User: What is the target, and where does the binder meet it?

Advisor: The target is a DUF4160 domain-containing protein from Bacteroidaceae, possibly one domain of a longer chain. The site is a mostly helical surface, together with a neighbouring bit of strand and loop. Every structure and binding effect here comes from computation, with outcomes judged by an interface score and none measured by experiment.

User: The target sequence is: MPTVLDLFGLKFIIFTADRQPPHCHVKSSNGAAKFIIKDKVECVESTLKPKEQKLAEYVLEENLENIREAWKRIHGEF

The starting binder, a nanobody, is: QVQLVETGGGLVQPGGSLRLSCTASGFTIENRILTWYRQAPGKQRELVAVILDDSGYTNYTDSVRGRFTISRDNTKNMVYLQMNSLKPEDTAVYYCNVYGVESWGQGTQVTVSS

Which residues make up the site?

Advisor: Both chains are numbered sequentially, with no antibody numbering scheme. The target's helical surface presents K51, K54, L55, E57, Y58, E61 and E62, with L7 on the strand and F8 in the loop. The nanobody meets it with all three CDRs and some framework. Replacements always refer to the binder.

User: What does Y99K in CDR3 do?

Advisor: Y99 rests against target Y58. With the replacement, predicted binding is much stronger. Lysine keeps that contact and adds salt bridges to target E61 and E62, so its positive charge probably suits this acidic patch. This becomes the best design so far.

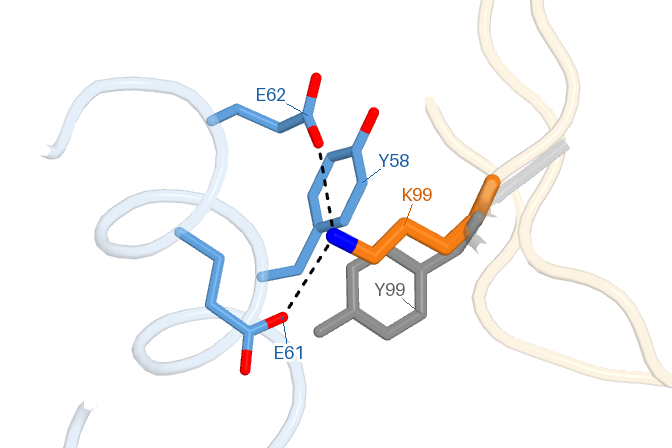
Y99K beside target Y58, E61 and E62, with the old side chain gray, the new one orange and target residues blue. Dashes in these pictures mark polar contacts in a single prediction; some don't hold up in repeat predictions, and the text doesn't count them.

User: And N97H, also in CDR3?

Advisor: N97 only grazes target Y58. The replacement is predicted to be harmless, with no real gain. Histidine hydrogen-bonds to Y58, but binder K99 loses its bridge to target E62, and the two effects may cancel. The best design so far stays as it is.

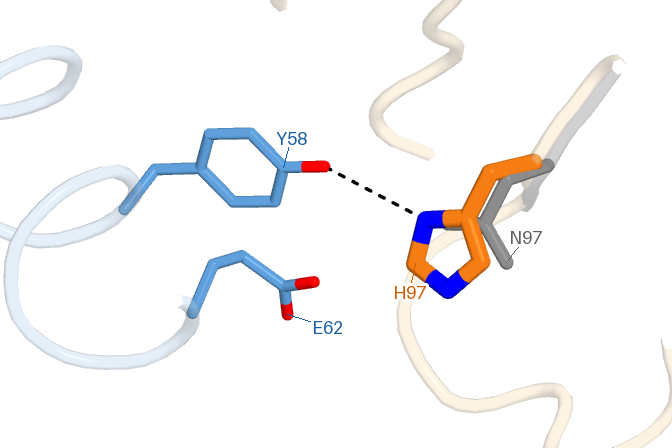
N97H with target Y58 and E62.

User: What about L52I in CDR2?

Advisor: L52 lies against target K51, K54 and L55. The modelled interaction gets much weaker. Isoleucine loses K51, and binder D53 loses its salt bridge to target K54. The two side chains are equally hydrophobic, so shape is the likely cause: branching next to the backbone may fit poorly here. Leucine stays.

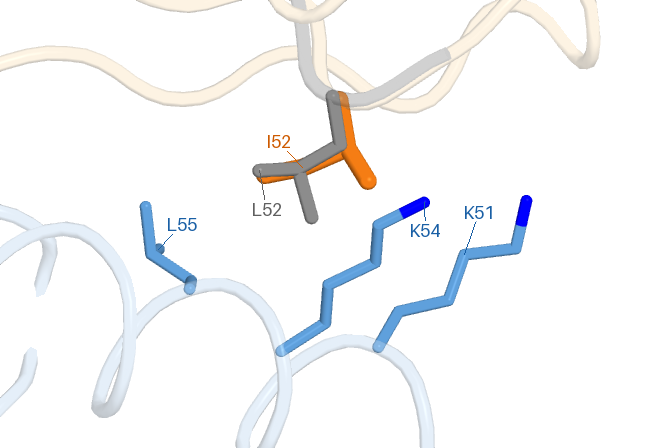
L52I with target K51, K54 and L55.

User: How do I33L, Y57N and N59S fare together?

Advisor: I33 in CDR1 touches target Y58. In CDR2, Y57 touches target K51, while N59 contacts target F8 and L55 and hydrogen-bonds to the F8 backbone. This design is inferior by the score and is dropped. L33 keeps Y58, but N57 hardly reaches K51, and S59 keeps its neighbours without the hydrogen bond. Binder T58 gains a backbone hydrogen bond to K51, which apparently cannot offset these losses and two broken salt bridges, binder D53 to target K51 and binder K99 to target E62.

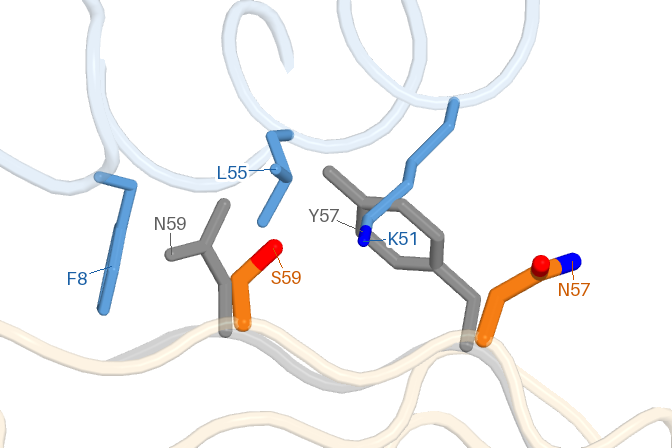
N59S and Y57N with target F8, K51 and L55.

User: Suppose the replacements are L52V, Y57A and N59V.

Advisor: The original CDR2 residues together cover target K51, K54, L55 and F8. Predicted binding is far weaker, and the design is set aside. It has no reliable placement on the target, so new contacts cannot be read. Shorter side chains at 52 and 57 may leave too little surface to hold the loop in place.

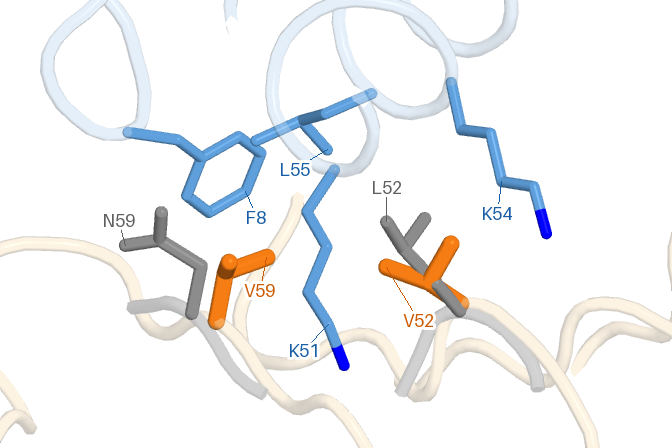
L52V and N59V with target F8, K51, K54 and L55.

User: What happens with I33L, L52G and S55P?

Advisor: I33 touches target Y58, L52 meets target K51, K54 and L55, and binder S55 hydrogen-bonds to K51. The set is predicted to be very harmful and is not kept. The binding mode is uncertain. Glycine removes the side chain at 52 and proline restricts the backbone, so either could upset CDR2.

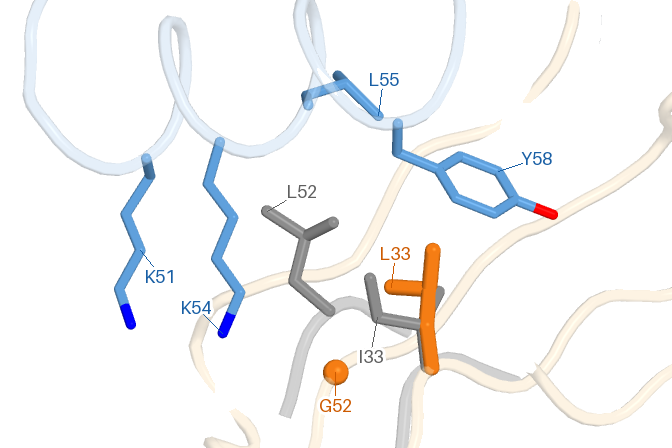
I33L and L52G laid onto the earlier design's pose, with target K51, K54, L55 and Y58.

User: And I33L with N97H and K99R?

Advisor: All three original residues meet target Y58, N97 only faintly, and K99 also bridges to target E61 and E62. The modelled interaction gets stronger, making this the best design so far. L33 and R99 stay on Y58, R99 bridges to E61, and H97 brushes Y58 and E62. Binder L47 now reaches Y58 too, although binder D53 loses its bridge to target K51. A closer fit around Y58 may explain the gain, but no single replacement can take the credit.

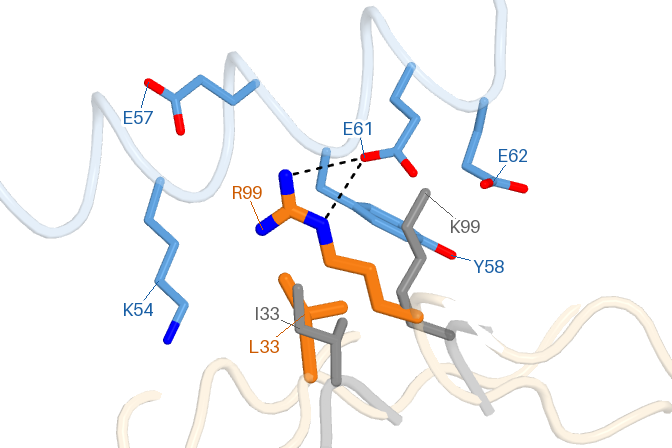
K99R and I33L with target K54, E57, Y58, E61 and E62.

User: From there, what do T35S, Y57R and R99N do?

Advisor: T35 touches and hydrogen-bonds to target Y58, binder Y57 leans on target K51, and R99 meets target Y58 and E61. The design is far inferior by the score and is discarded. No dependable complex emerges. Losing the positive charge near E61 while adding one near K51 is plausibly unfavorable on both sides.

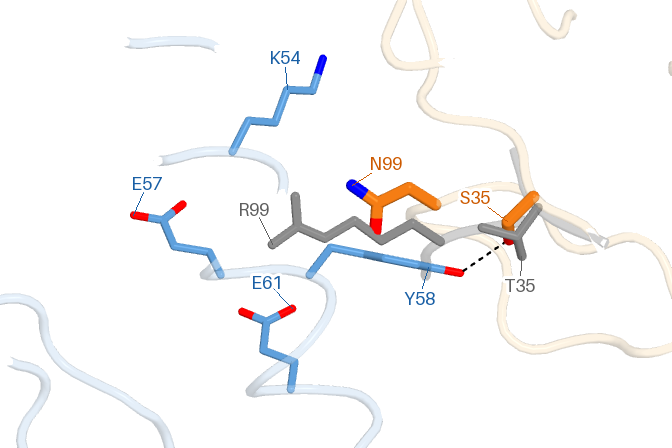
R99N and T35S with target K54, E57, Y58 and E61.

User: How about L52W, S55E and R99H?

Advisor: L52 sits against target K51, K54 and L55, binder S55 now just skims K51, and R99 meets target Y58 and E61. Predicted binding falls sharply, so none is retained. The position of the binder is unresolved. Tryptophan might be too bulky, and histidine, being mostly neutral, is probably a poor stand-in for arginine.

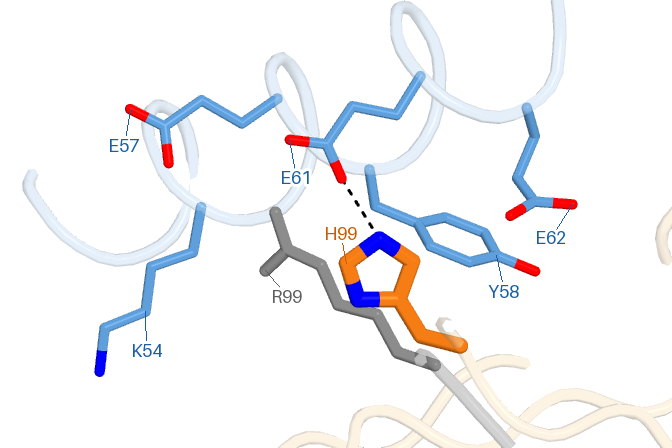
R99H with target K54, E57, Y58, E61 and E62.

User: What comes of L52I, Y57N and N59D?

Advisor: L52 contacts target K51, K54 and L55, binder Y57 contacts K51, and N59 touches target F8 and hydrogen-bonds to its backbone. Predicted binding is weaker, and the design is not adopted. I52 misses L55, N57 keeps K51, and D59 touches F8 without the hydrogen bond. Binder T61 gains F8 and R99 gains a bridge to target E57, while binder Y37 loses its hydrogen bond to target E62. The drop is milder than with L52I alone, so the accompanying changes may partly compensate, though the starting points differ.

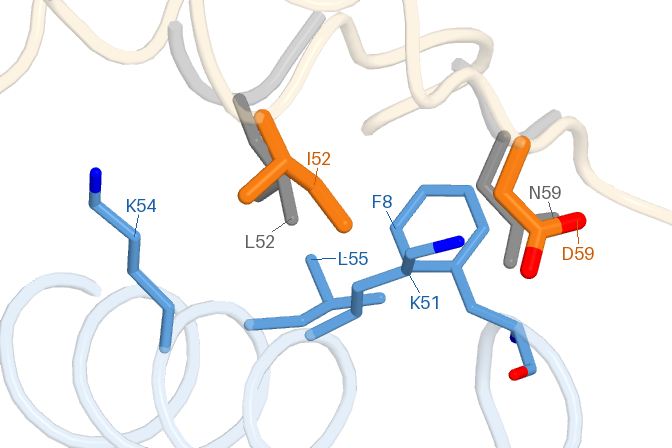
L52I and N59D with target F8, K51, K54 and L55.

User: And L33I, D53G and R99N?

Advisor: L33 touches target Y58, D53 bridges to target K54, and R99 meets Y58 and bridges to target E61. These are predicted to be very harmful together and are rejected. I33 touches K54 and Y58, G53 makes no lasting contact, and N99 keeps only Y58. Binder D54 takes over the bridge to target K54, but binder L47 leaves Y58 and binder L52 leaves target L55. The missing charge pair with E61 and the looser packing probably both contribute.

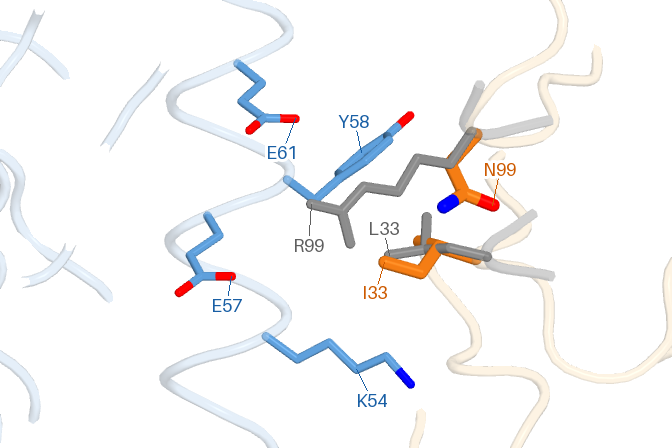
R99N and L33I with target K54, E57, Y58 and E61.

User: What about D53L, Y57V and N59S?

Advisor: These CDR2 residues hold target K54, K51 and F8, respectively. The modelled interaction becomes far weaker, so the originals stay. The complex is too uncertain to show contacts, but leucine cannot form aspartate's salt bridge, which may be part of the cost.

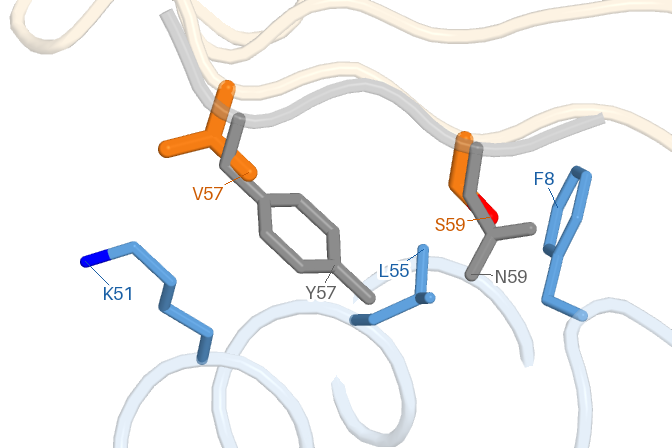
N59S and Y57V laid onto the earlier design's pose, with target F8, K51 and L55.

User: How does a design with L33M, L52K and R99Q compare?

Advisor: L33 and R99 flank target Y58, R99 pairs with target E61, and L52 touches target K51, K54 and L55. By the score it is greatly inferior and goes no further. It finds no convincing orientation. Lysine at 52 would face two target lysines, and glutamine gives up the charge at 99, either of which could hurt.

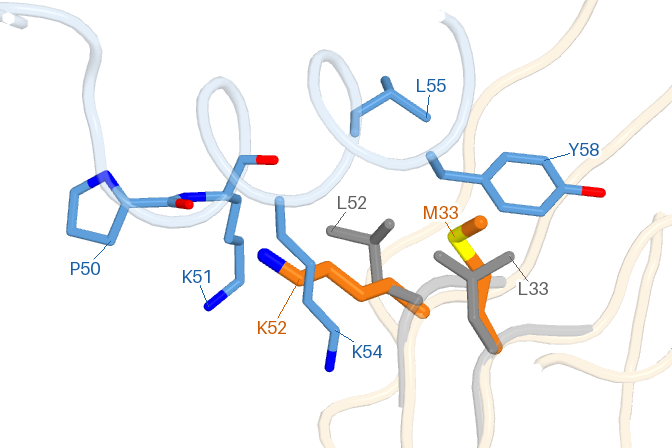
L52K and L33M laid onto the earlier design's pose, with target P50, K51, K54, L55 and Y58.

User: And N59Y, H97I and R99W?

Advisor: N59 holds target F8, H97 lightly touches target Y58 and E62, and R99 meets target Y58 and E61. Predicted binding is much weaker, and the set is dropped. With no trustworthy arrangement to inspect, one guess is that hydrophobic side chains at 97 and 99 leave the target's glutamates without partners.

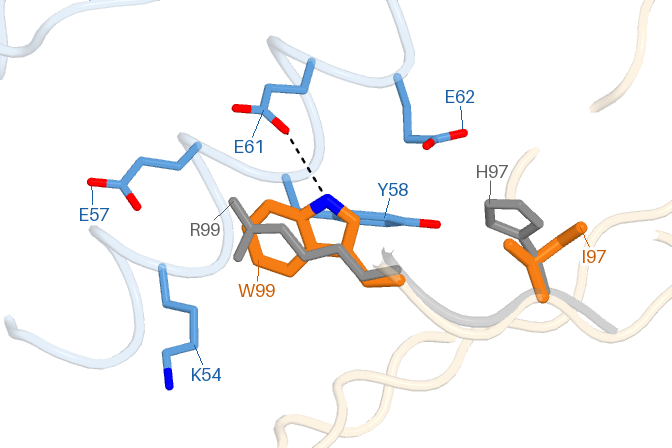
R99W and H97I with target K54, E57, Y58, E61 and E62.

User: What do L52Y, Y57D and N59D do?

Advisor: L52 rests on target K51, K54 and L55, binder Y57 on K51, and N59 on target F8, with a hydrogen bond to its backbone. The design is superior by the score and becomes the best design so far. Y52 covers K51 and L55, D57 only brushes K51, and D59 keeps F8 without the hydrogen bond. Binder L33 gains target K54, Y37 packs against target Y58, and T61 reaches F8. Meanwhile, binder Y37 loses its hydrogen bond to target E62, and binder L47 leaves Y58. The ring may offer a broad nonpolar face, and the extra negative charge may suit the nearby lysines, but the three effects cannot be separated.

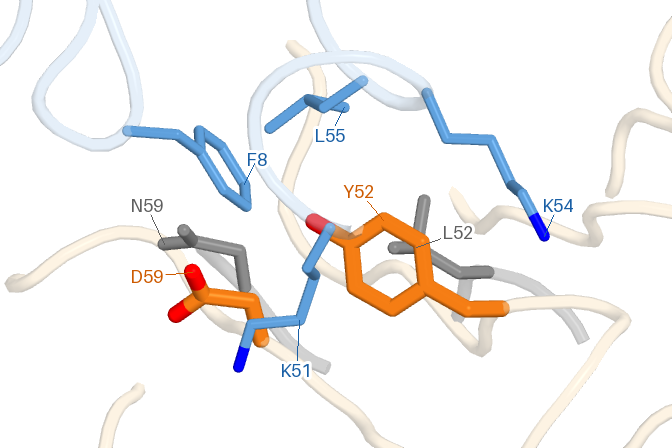
L52Y and N59D with target F8, K51, K54 and L55.

User: Building on that, what about L34K, D57Y and R99D?

Advisor: Binder L34 has no persistent target contact, and D57 grazes target K51. R99 now bridges to target E57 and E61 while touching Y58. The combination is predicted to be highly harmful and is not kept. Its docking is unreliable. Aspartate at 99 would probably repel the glutamates, and lysine at 34, a position that usually points inward, could disturb the fold.

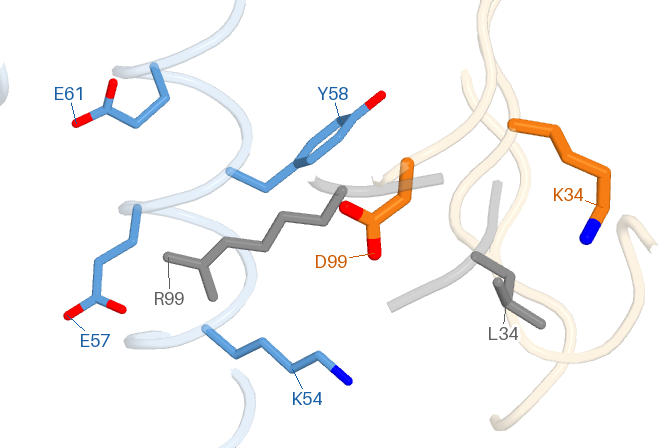
R99D and L34K with target K54, E57, Y58 and E61.

User: And L33P, Y52I and D53N?

Advisor: L33 touches target K54 and Y58, Y52 covers target K51 and L55, and D53 bridges to K54. The modelled interaction weakens greatly, so all three originals remain. No clear binding mode appears. Proline may distort CDR1, isoleucine has already fared poorly at 52, and asparagine lacks the charge for a salt bridge.

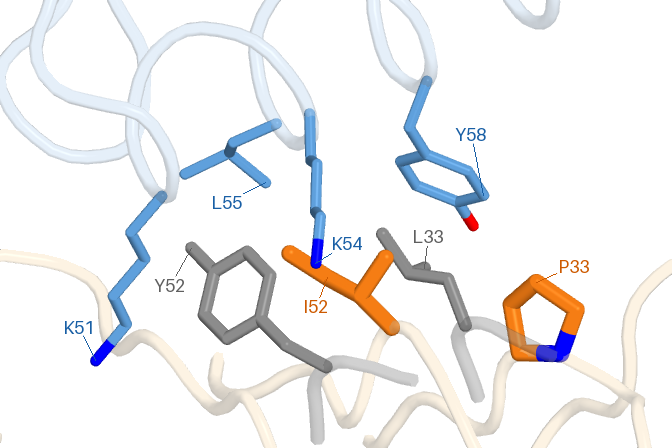
Y52I and L33P with target K51, K54, L55 and Y58.

User: What does Y52E do by itself?

Advisor: Y52 lies across target K51 and L55. Predicted binding is far weaker, and tyrosine stays. This single replacement is enough to leave the complex ill-defined. Although lysines are close by, the position seems to need a well-shaped nonpolar surface more than an opposite charge.

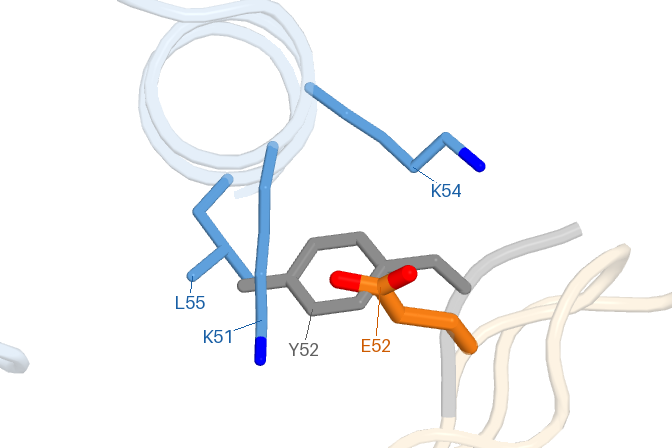
Y52E with target K51, K54 and L55.

User: How about Y52D, D53Q and H97R?

Advisor: Y52 contacts target K51 and L55, D53 pairs with target K54, and H97 now hydrogen-bonds to target Y58 and touches E62. This design is much inferior by the score and is set aside. Its placement is again doubtful. An acid at 52 may fail as glutamate does, though the other two replacements could contribute.

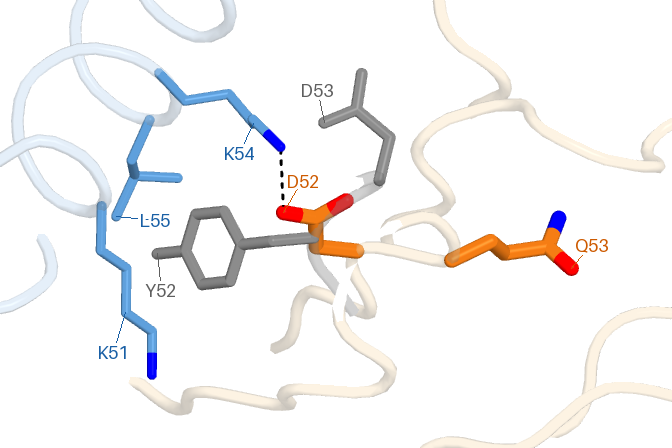
Y52D and D53Q with target K51, K54 and L55.

User: Which design is best overall?

Advisor: It is the one carrying I33L, L52Y, Y57D, N59D, N97H and Y99R relative to the start. Its predicted binding is much stronger than the starting nanobody's, with moderate confidence in the modelled interface.

Its sequence is: QVQLVETGGGLVQPGGSLRLSCTASGFTIENRLLTWYRQAPGKQRELVAVIYDDSGDTDYTDSVRGRFTISRDNTKNMVYLQMNSLKPEDTAVYYCHVRGVESWGQGTQVTVSS

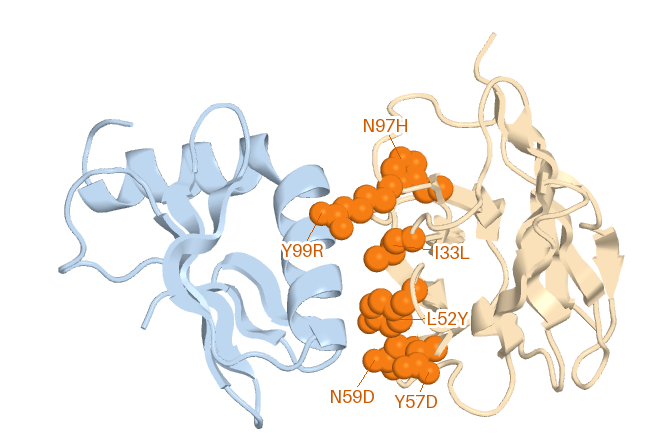
The whole final complex, with the target pale blue, the binder pale orange and the side chains that differ from the start as orange spheres.

User: So what does this target want from a binder?

Advisor: The predictions favor a long, positively charged side chain at binder 99, lysine or arginine, that lies along target Y58 and reaches the patch of E57, E61 and E62. This is the clearest isolated gain. Target Y58 is also surrounded by binder L33 and by hydrogen-bonding side chains at T35, Y37 and H97.

At binder 52, they favor leucine or tyrosine against target K51 and L55, with an aspartate beside it at 53 to pair with target K54. Binder L47, V50, D59 and T61 cover target F8, with L47 also reaching L7. Aspartates at binder 57 and 59 are supported only in combination with Y52.

The predictions argue against isoleucine or glutamate at 52, each very harmful alone. They also disfavor removing the positive charge at 99 or the aspartate at 53, and putting small or positively charged residues at 52, although that evidence comes from designs with several replacements at once.